# Side-chain choices in a minibinder against a LuxR-type protein

The target is an HTH luxR-type domain-containing protein from Alphaproteobacteria.

Target sequence: MAINQLIPNFDTEMQILNELSPTGWIIGFNLTVYKGAEHLQTTYPESWRTIYETKNYFFGDPIALWSMTRTGAVRWSEVKFPDLLGVLKQARHFKLNYGMALARKLNKKRSFLTLSRSDREFTDAEIMMVDAKFKIWTELVLHEADLTDGELEVLRALRDGYGQADIAEHLSIAESTVKQRAISATKKLGSNNRTQAVATAITRKLI

Starting binder sequence: SPEVDKIEKEFFKKVKDKVKGYKGSEKALIMLAELLVEILDEESEKEWDLKFVVYRRLLKNFKKEVKEEEEADQ

Predicted structure:
Amino acid sequence: MAINQLIPNFDTEMQILNELSPTGWIIGFNLTVYKGAEHLQTTYPESWRTIYETKNYFFGDPIALWSMTRTGAVRWSEVKFPDLLGVLKQARHFKLNYGMALARKLNKKRSFLTLSRSDREFTDAEIMMVDAKFKIWTELVLHEADLTDGELEVLRALRDGYGQADIAEHLSIAESTVKQRAISATKKLGSNNRTQAVATAITRKLI
Amino acid sequence: SPEVDKIEKEFFKKVKDKVKGYKGSEKALIMLAELLVEILDEESEKEWDLKFVVYRRLLKNFKKEVKEEEEADQ
């Protein structure tokens, strides 16, 4: 299944990244040494990518090394690994002046996301927002979106056309519990609303 | 440190066959790639830090080998 089928609202989500990081970004899911990431997408300039590959910058890129050995989110300026090959120095010639890096390890599968911009550091709010999205994307792409049995029951009832009050009666739970489970499931499925959450769950064969 | 030196020696033994027939920057690059595989498989934070020290040594050697090859070609 292609990455655009695994992440709901893919084009909208990637446009958010384009707006935050006009000079480029790269996202990679399930990194392996032999094949790289199982799913990889980038907007970094071809000229930069060519030099990066030709000079083997990957092996001396402090951001890449951080992404492979750490988890969480960090600004490029806060990474403490030395820039032994001058990768970040050279990146400035391509207007890659400021950036963030995110890395997650889920069930031994490592994924990463870097964003860049020419004009300023990313704010804490921007980093937190991207990190929250990256968490959900990683779980969806790696098939680790962990819906509870209760959340699945609510999604099935919504699929079958029941309203919130009818679901609560049918499952013998409070309406507030139905609402909370629908919200939680919608968030876990990266969806804008519960109609989309149901469609996503059907597409992914969770229900 | 003696801990790092031990890890480096064990790594060189493990990679010996994979670098056979390679020299210079090509050999250095293969060694970097193989050690990176070990780092990615490692769950111990202490082992990560120690292997990263070895990785930095290999990276410095890679840089040196590239520079020597560039100078020899001039």

Every structure here, and the effect of every mutation, comes from computational prediction rather than measurement.

## 1. F52V

With F52V, predicted affinity decreases relative to the starting design. Phe52, in the binder's third helix, rests against target Leu65 and Phe81. The valine design cannot be placed reliably on the target, so its contacts are unknown. With these neighbors around it, the smaller side chain may cover the hydrophobic patch less well. The starting design remains the incumbent.

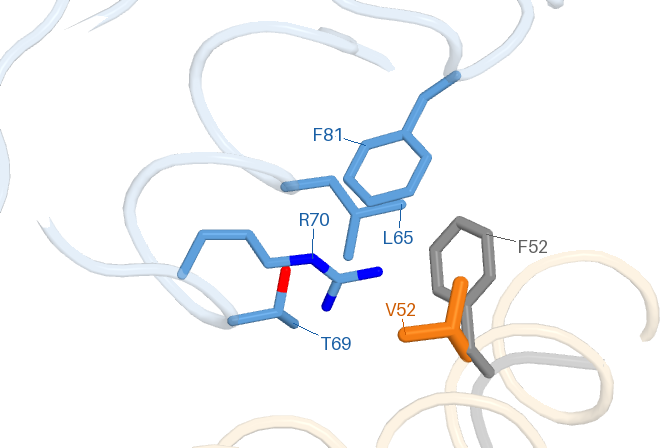
F52V, with the old side chain in gray, the new one in orange, and target Leu65, Thr69, Arg70 and Phe81 in blue. Only one of the repeated predictions is pictured each time, with dashes for its possible hydrogen bonds; the discussion ignores those that don't recur across predictions.

## 2. F62Y

The F62Y design outperforms the incumbent in silico by a wide margin. Binder Phe62, in helix 3, only grazes target Asn56. Tyrosine hydrogen-bonds to that asparagine and leans on target Leu85, while binder Glu34 gains contact with target Tyr34. The likely lesson is that a hydroxyl gives a nearby amide a polar partner without sacrificing the ring. F62Y is carried forward.

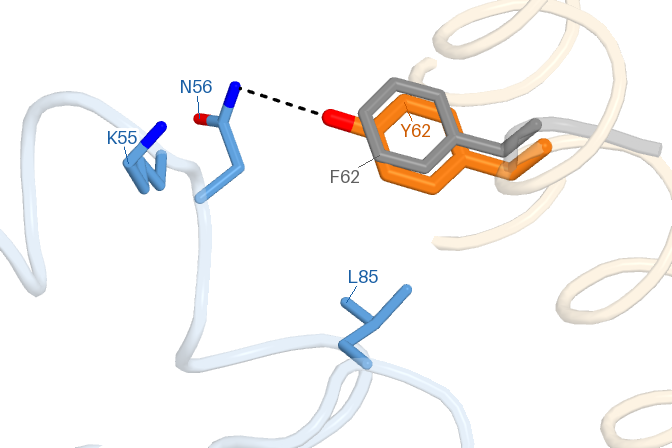
F62Y beside target Lys55, Asn56 and Leu85.

## 3. E42A

Computed binding goes down with E42A. Glu42 lies in the binder loop between helices 2 and 3, at the edge of contact with target Lys105, and alanine has no persistent partner. So marginal a contact does not readily explain the result. The incumbent keeps glutamate.

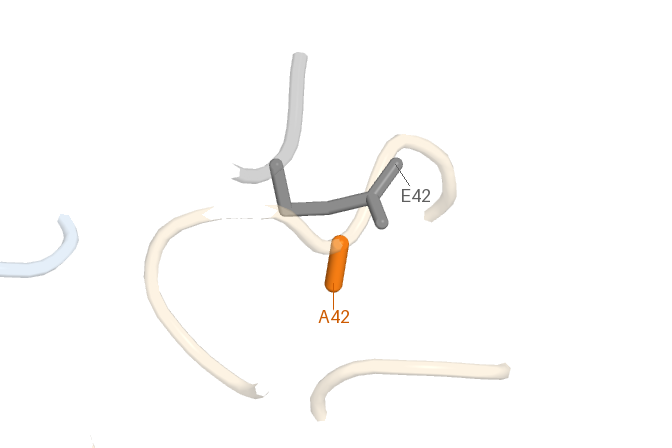
E42A, with no target residue near enough to be drawn.

## 4. R56Y

The calculation favors R56Y. In binder helix 3, Arg56 lies against target Pro82. Tyrosine keeps that contact, reaches target Leu65 and Leu84, and hydrogen-bonds to the Pro82 backbone, although binder Lys60 loses its contact with Leu84. This largely nonpolar surface plausibly suits an uncharged side chain better than a guanidinium group. The incumbent becomes R56Y+F62Y.

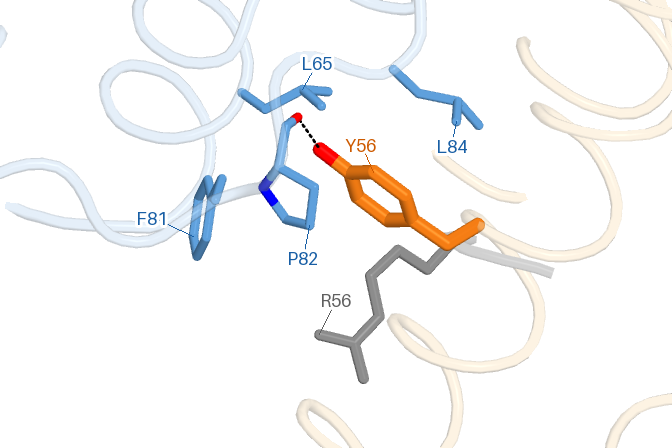
R56Y among target Leu65, Phe81, Pro82 and Leu84.

## 5. E42A

Made in the R56Y+F62Y background, E42A leaves predicted affinity about the same. Here binder Glu42 has no lasting contact to lose, and alanine just brushes target Lys105. Nearby, target Arg70 gains a salt bridge with binder Asp49 and loses contact with binder Trp48. Comparison with design 3 shows that a mutation's computed cost can depend on the surrounding sequence. The mutation is not kept.

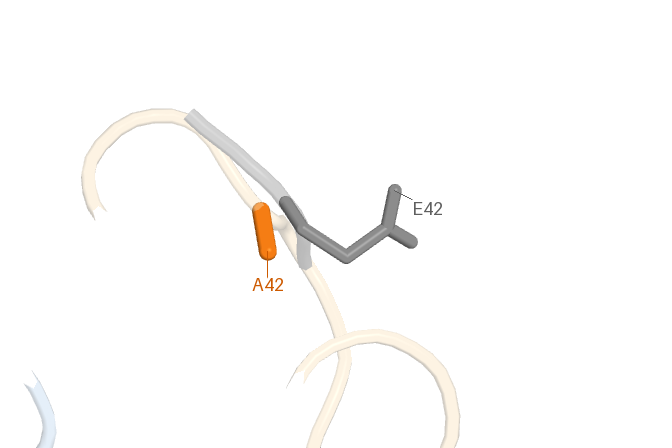
The E42A site, where no target residue lies within drawing range.

## 6. L32Q+L36K

The pair L32Q+L36K is strongly disfavored by the calculation. Both leucines belong to binder helix 2: Leu32 meets target Phe59, and Leu36 nestles among target Val33, Phe58, Leu65 and Met68. The mutant yields no dependable model of the complex. Burying an amide and a charge against these nonpolar groups would probably cost hydration with little in return, though the blame cannot be divided between the mutations. Both leucines stay.

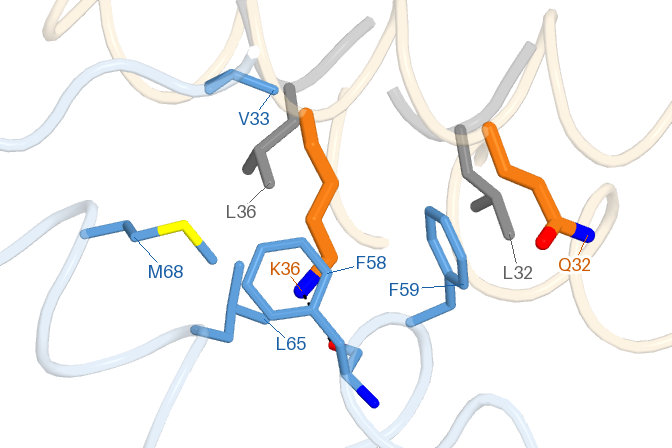
L32Q+L36K facing target Val33, Phe58, Phe59, Leu65 and Met68.

## 7. L59Y

Predicted affinity decreases sharply with L59Y. Binder Leu59, in helix 3, fits against target Gly60, Leu84 and Leu85. Tyrosine trades Leu84 for target Phe59. Binder Lys63 also loses its hydrogen bond to the Leu84 backbone, and binder Val37 parts from target Tyr34.

New contacts, from binder Leu40 to target Thr69 and from binder Tyr62 to target Asn56, do not compensate. The ring may be too bulky for this site, shifting the rest of the interface. Leucine is retained.

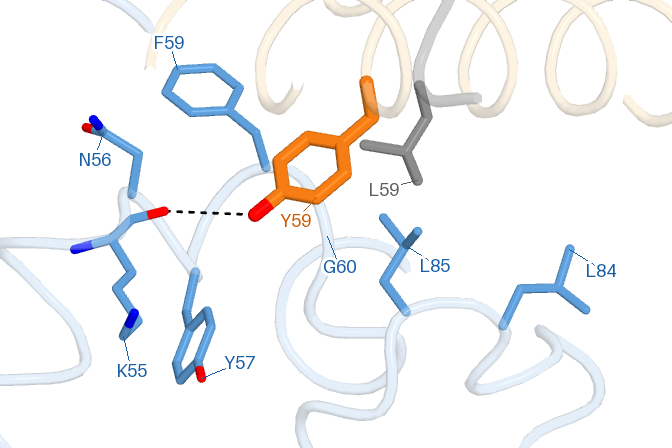
L59Y with nearby target residues, including Phe59, Gly60, Leu84 and Leu85.

## 8. I30V

I30V leaves computed binding essentially unchanged. At this position in binder helix 2, isoleucine and valine both merely skim target Tyr34. Trimming a carbon from so peripheral a side chain presumably removes little buried surface. The incumbent stands.

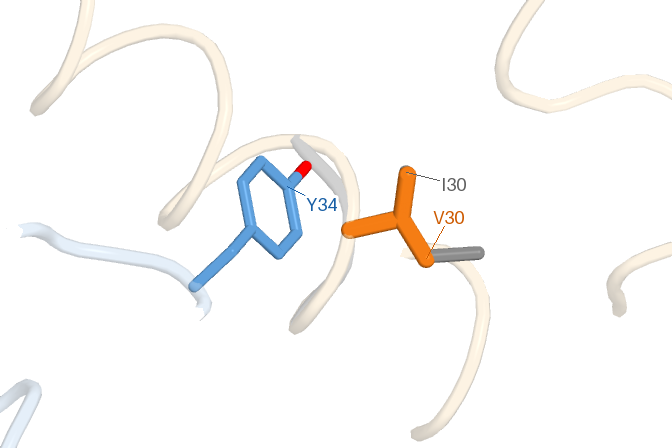
I30V next to target Tyr34.

## 9. I39N+L40F

The I39N+L40F design greatly underperforms in silico. Near the end of binder helix 2, Ile39 makes glancing contact with target Thr69, and Leu40 sits against target Met68. The mutant's placement is too uncertain to assign new contacts. Phenylalanine might crowd the site, or asparagine, a poor helix former, might unsettle the helix; this design cannot separate those possibilities. Neither mutation is kept.

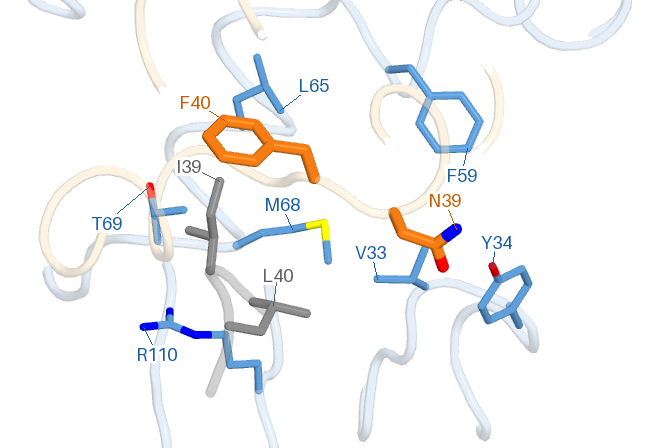
I39N+L40F superimposed on the incumbent's pose, with target residues including Val33, Met68, Thr69 and Arg110.

## 10. K63V

With K63V, computed binding goes down steeply. Lys63, in binder helix 3, lies along target Leu85 and hydrogen-bonds to the backbone of target Leu84. No trustworthy bound arrangement emerges for the mutant. Valine has neither lysine's reach nor its terminal amine, so a reasonable inference is that the site needs a long side chain ending in a donor. Lysine stays.

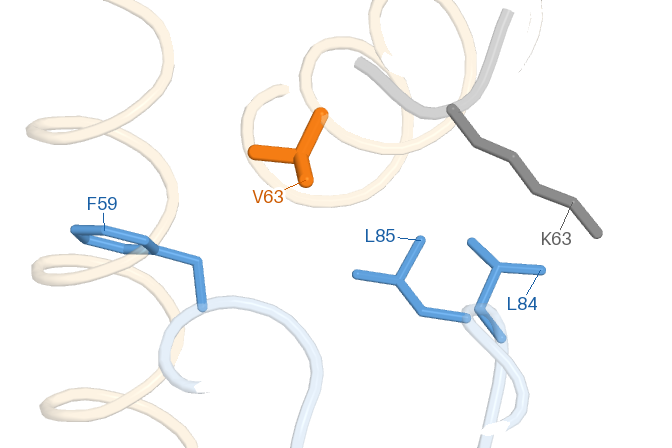
K63V overlaid on the incumbent's pose, near target Phe59, Leu84 and Leu85.

## 11. L59T

L59T is disfavored by the calculation. Threonine in this helix 3 position still touches target Leu84 and Leu85 but no longer reaches Gly60. Binder Phe52 and Tyr56 both lose target Leu65, and Tyr56 loses its hydrogen bond to target Pro82, although binder Lys60 regains Leu84. A shorter, more polar residue seems to fill the site incompletely, with effects farther along the helix. The incumbent is unchanged.

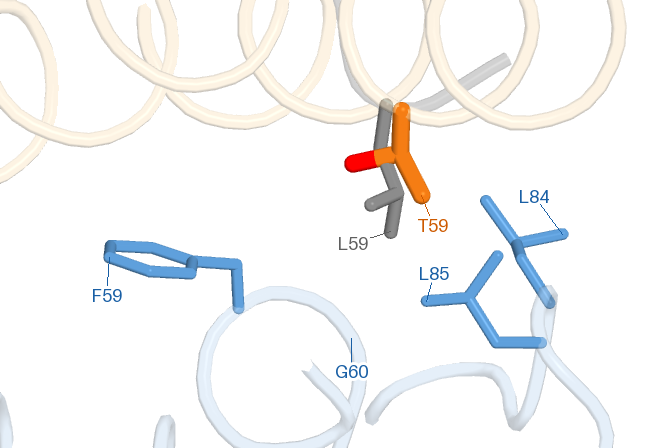
L59T against target Phe59, Gly60, Leu84 and Leu85.

## 12. L59E

L59E brings a large decrease in predicted affinity. The model cannot settle on a bound position for this design. Where binder Leu59 meets target Gly60, Leu84 and Leu85, a carboxylate would probably be shielded from water without a countercharge. Together, the tyrosine, threonine and glutamate designs suggest that this site selects for both size and hydrophobicity. Leucine again remains.

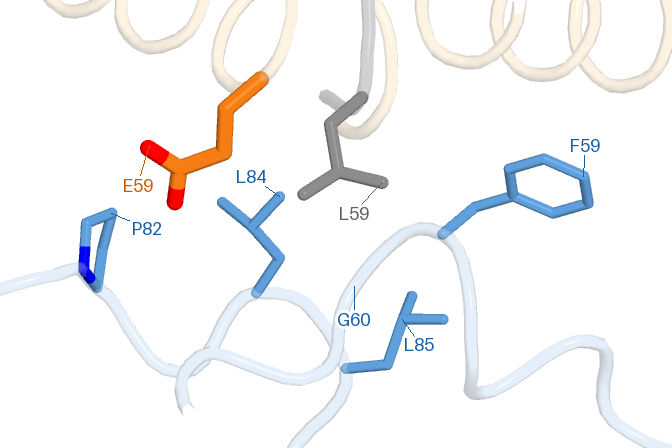
L59E amid target Phe59, Gly60, Pro82, Leu84 and Leu85.

## 13. E34F+Y62V

In silico, E34F+Y62V underperforms the incumbent. Binder Glu34, in helix 2, touches and hydrogen-bonds to target Tyr34, while binder Tyr62 bonds to target Asn56 and contacts Leu85. Neither replacement engages the target consistently. Binder Ala33 also loses target Tyr34, though binder Leu59 and Lys60 pick up target Phe59 and Leu84, respectively. The missing hydrogen bonds are a plausible cause, but neither mutation is tested alone. Both are dropped.

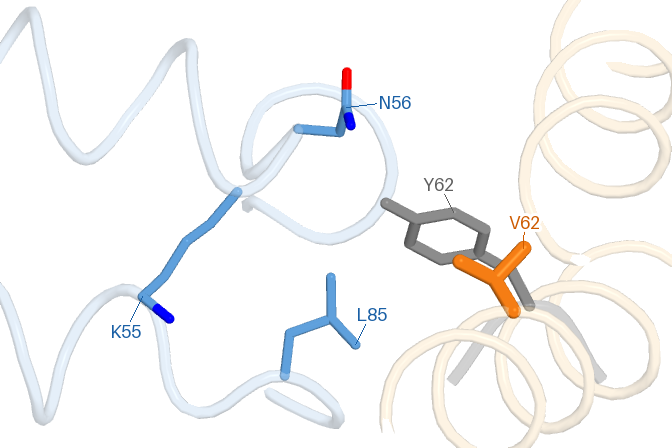
The Y62V mutation of this pair, with target Lys55, Asn56 and Leu85.

## 14. W48A+F52V

Computed binding goes up with W48A+F52V. In binder helix 3, Trp48 covers target Thr69, Arg70 and Phe81, whereas alanine scarcely reaches Thr69. Val52 keeps the contacts of Phe52 with target Leu65 and Phe81 but gives up Thr69, and binder Tyr55 loses Leu65. The gains are in helix 2, where binder Leu36 adds target Phe59 and binder Leu40 adds target Leu31 and Thr32.

Removing bulk from one helix may let the other settle closer. F52V alone is disfavored in design 1, but that background also lacks R56Y and F62Y, so the difference cannot be credited to W48A alone. Both mutations join the incumbent.

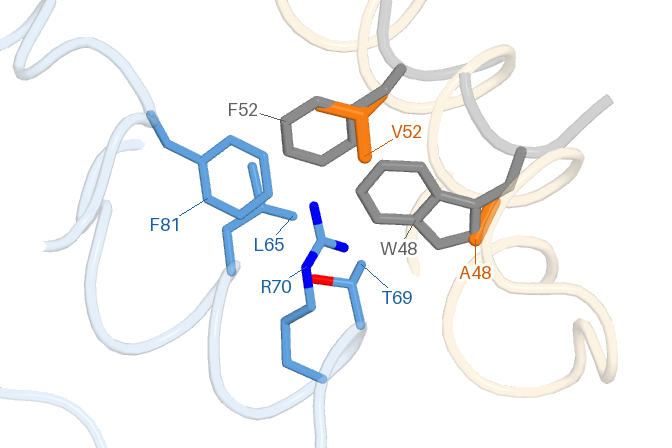
W48A+F52V opposite target Leu65, Thr69, Arg70 and Phe81.

## 15. Y56L

Predicted affinity holds roughly steady with Y56L. Binder Tyr56 contacts target Leu65, Phe81, Pro82 and Leu84 and hydrogen-bonds to the Pro82 backbone; leucine keeps only the nonpolar contact with Pro82. Elsewhere, binder Tyr62 gains target Leu85, while binder Glu45 and Tyr55 no longer rest against target Arg70 and Phe59, respectively.

The contacts would suggest a loss and do not explain the tie. Perhaps nonpolar character matters more here than the hydrogen bond. The incumbent keeps tyrosine.

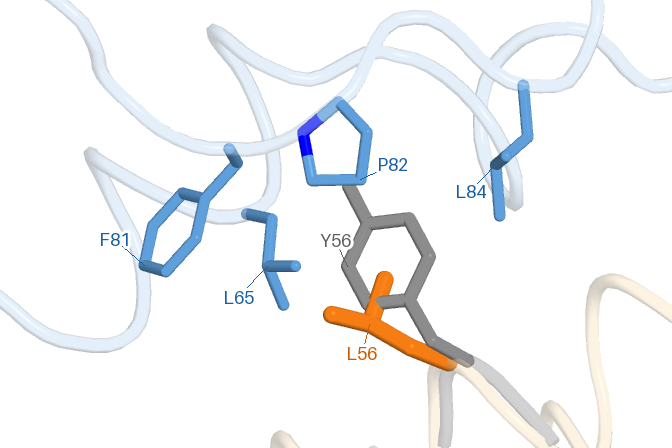
Y56L alongside target Leu65, Phe81, Pro82 and Leu84.

## 16. L40S+E45Q

The calculation has no clear preference between L40S+E45Q and the incumbent. Binder Leu40 touches target Leu31, Thr32, Met68 and Arg110. Serine retains Met68, and its backbone hydrogen-bonds to target Lys105 and Arg110. In binder helix 3, Gln45 stays against target Arg70 but exchanges the glutamate's salt bridge for a hydrogen bond to the backbone of target Thr69.

Binder Ile39 also gains Thr69, while the backbone of binder Glu42 loses its bond to Lys105. Gains and losses may roughly cancel. The pair is not adopted.

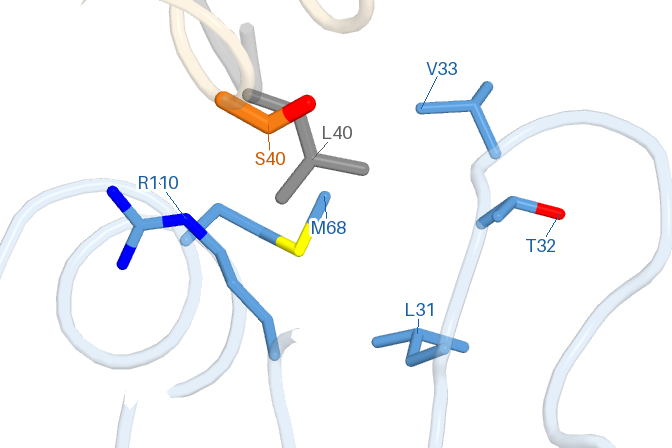
The L40S mutation of this pair, with target Leu31, Thr32, Val33, Met68 and Arg110.

## 17. A48L

The A48L design performs on a par with the incumbent in silico. Leucine in binder helix 3 makes full contact with target Thr69, which alanine hardly reaches, and binder Tyr62 gains target Leu85. In exchange, binder Glu42 loses its backbone bond to target Lys105, and binder Glu45 and Val52 lose their packing against target Arg70 and Leu65, respectively. The added bulk appears to redistribute contacts without net benefit, and alanine stays.

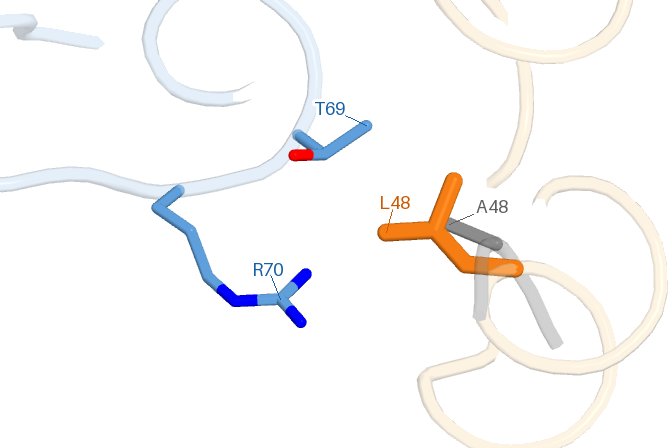
A48L near target Thr69 and Arg70.

## What the predictions favor for this target

Design 14, carrying W48A+F52V+R56Y+F62Y, is the best overall. Its predicted affinity is far above that of the starting design, and its interface is modelled with confidence.

Final binder sequence: SPEVDKIEKEFFKKVKDKVKGYKGSEKALIMLAELLVEILDEESEKEADLKVVVYYRLLKNYKKEVKEEEEADQ

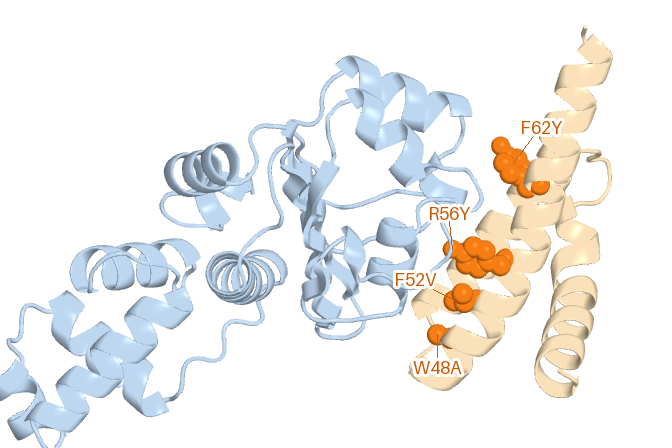
The whole final complex, with the target in pale blue, the binder in pale orange, and side chains that differ from the start as orange spheres.

The predictions favor a hydrophobic face spread over two helices. On helix 2, binder Leu29, Leu32, Ala33, Leu36 and Val37 cover the region around target Val33, Phe58, Phe59 and Met68. On helix 3, position 59 calls for a medium-sized aliphatic side chain against target Gly60, Leu84 and Leu85. At binder position 56, tyrosine is preferred to arginine, and leucine does about as well as tyrosine in the final background.

Around this face, the calculation favors polar groups that reach a partner: binder Tyr62 for target Asn56, the largest gain from a single mutation, and binder Lys63 for the backbone of target Leu84. The final model also pairs binder Glu34 with target Tyr34, binder Glu43 with target Lys105, and binder Glu45 and Asp49 with target Arg70, though no design isolates their contributions. Binder positions 48 and 52 do better with alanine or leucine plus valine than with the original aromatic pair.

The changes to avoid in the binder, by these predictions, are polar or charged residues at 32 and 36 together, a bulky, small polar or acidic residue at 59, a short nonpolar residue at 63, and the pairs I39N+L40F and E34F+Y62V. Mutations at 42 and 52 need to be judged in the sequence that will carry them.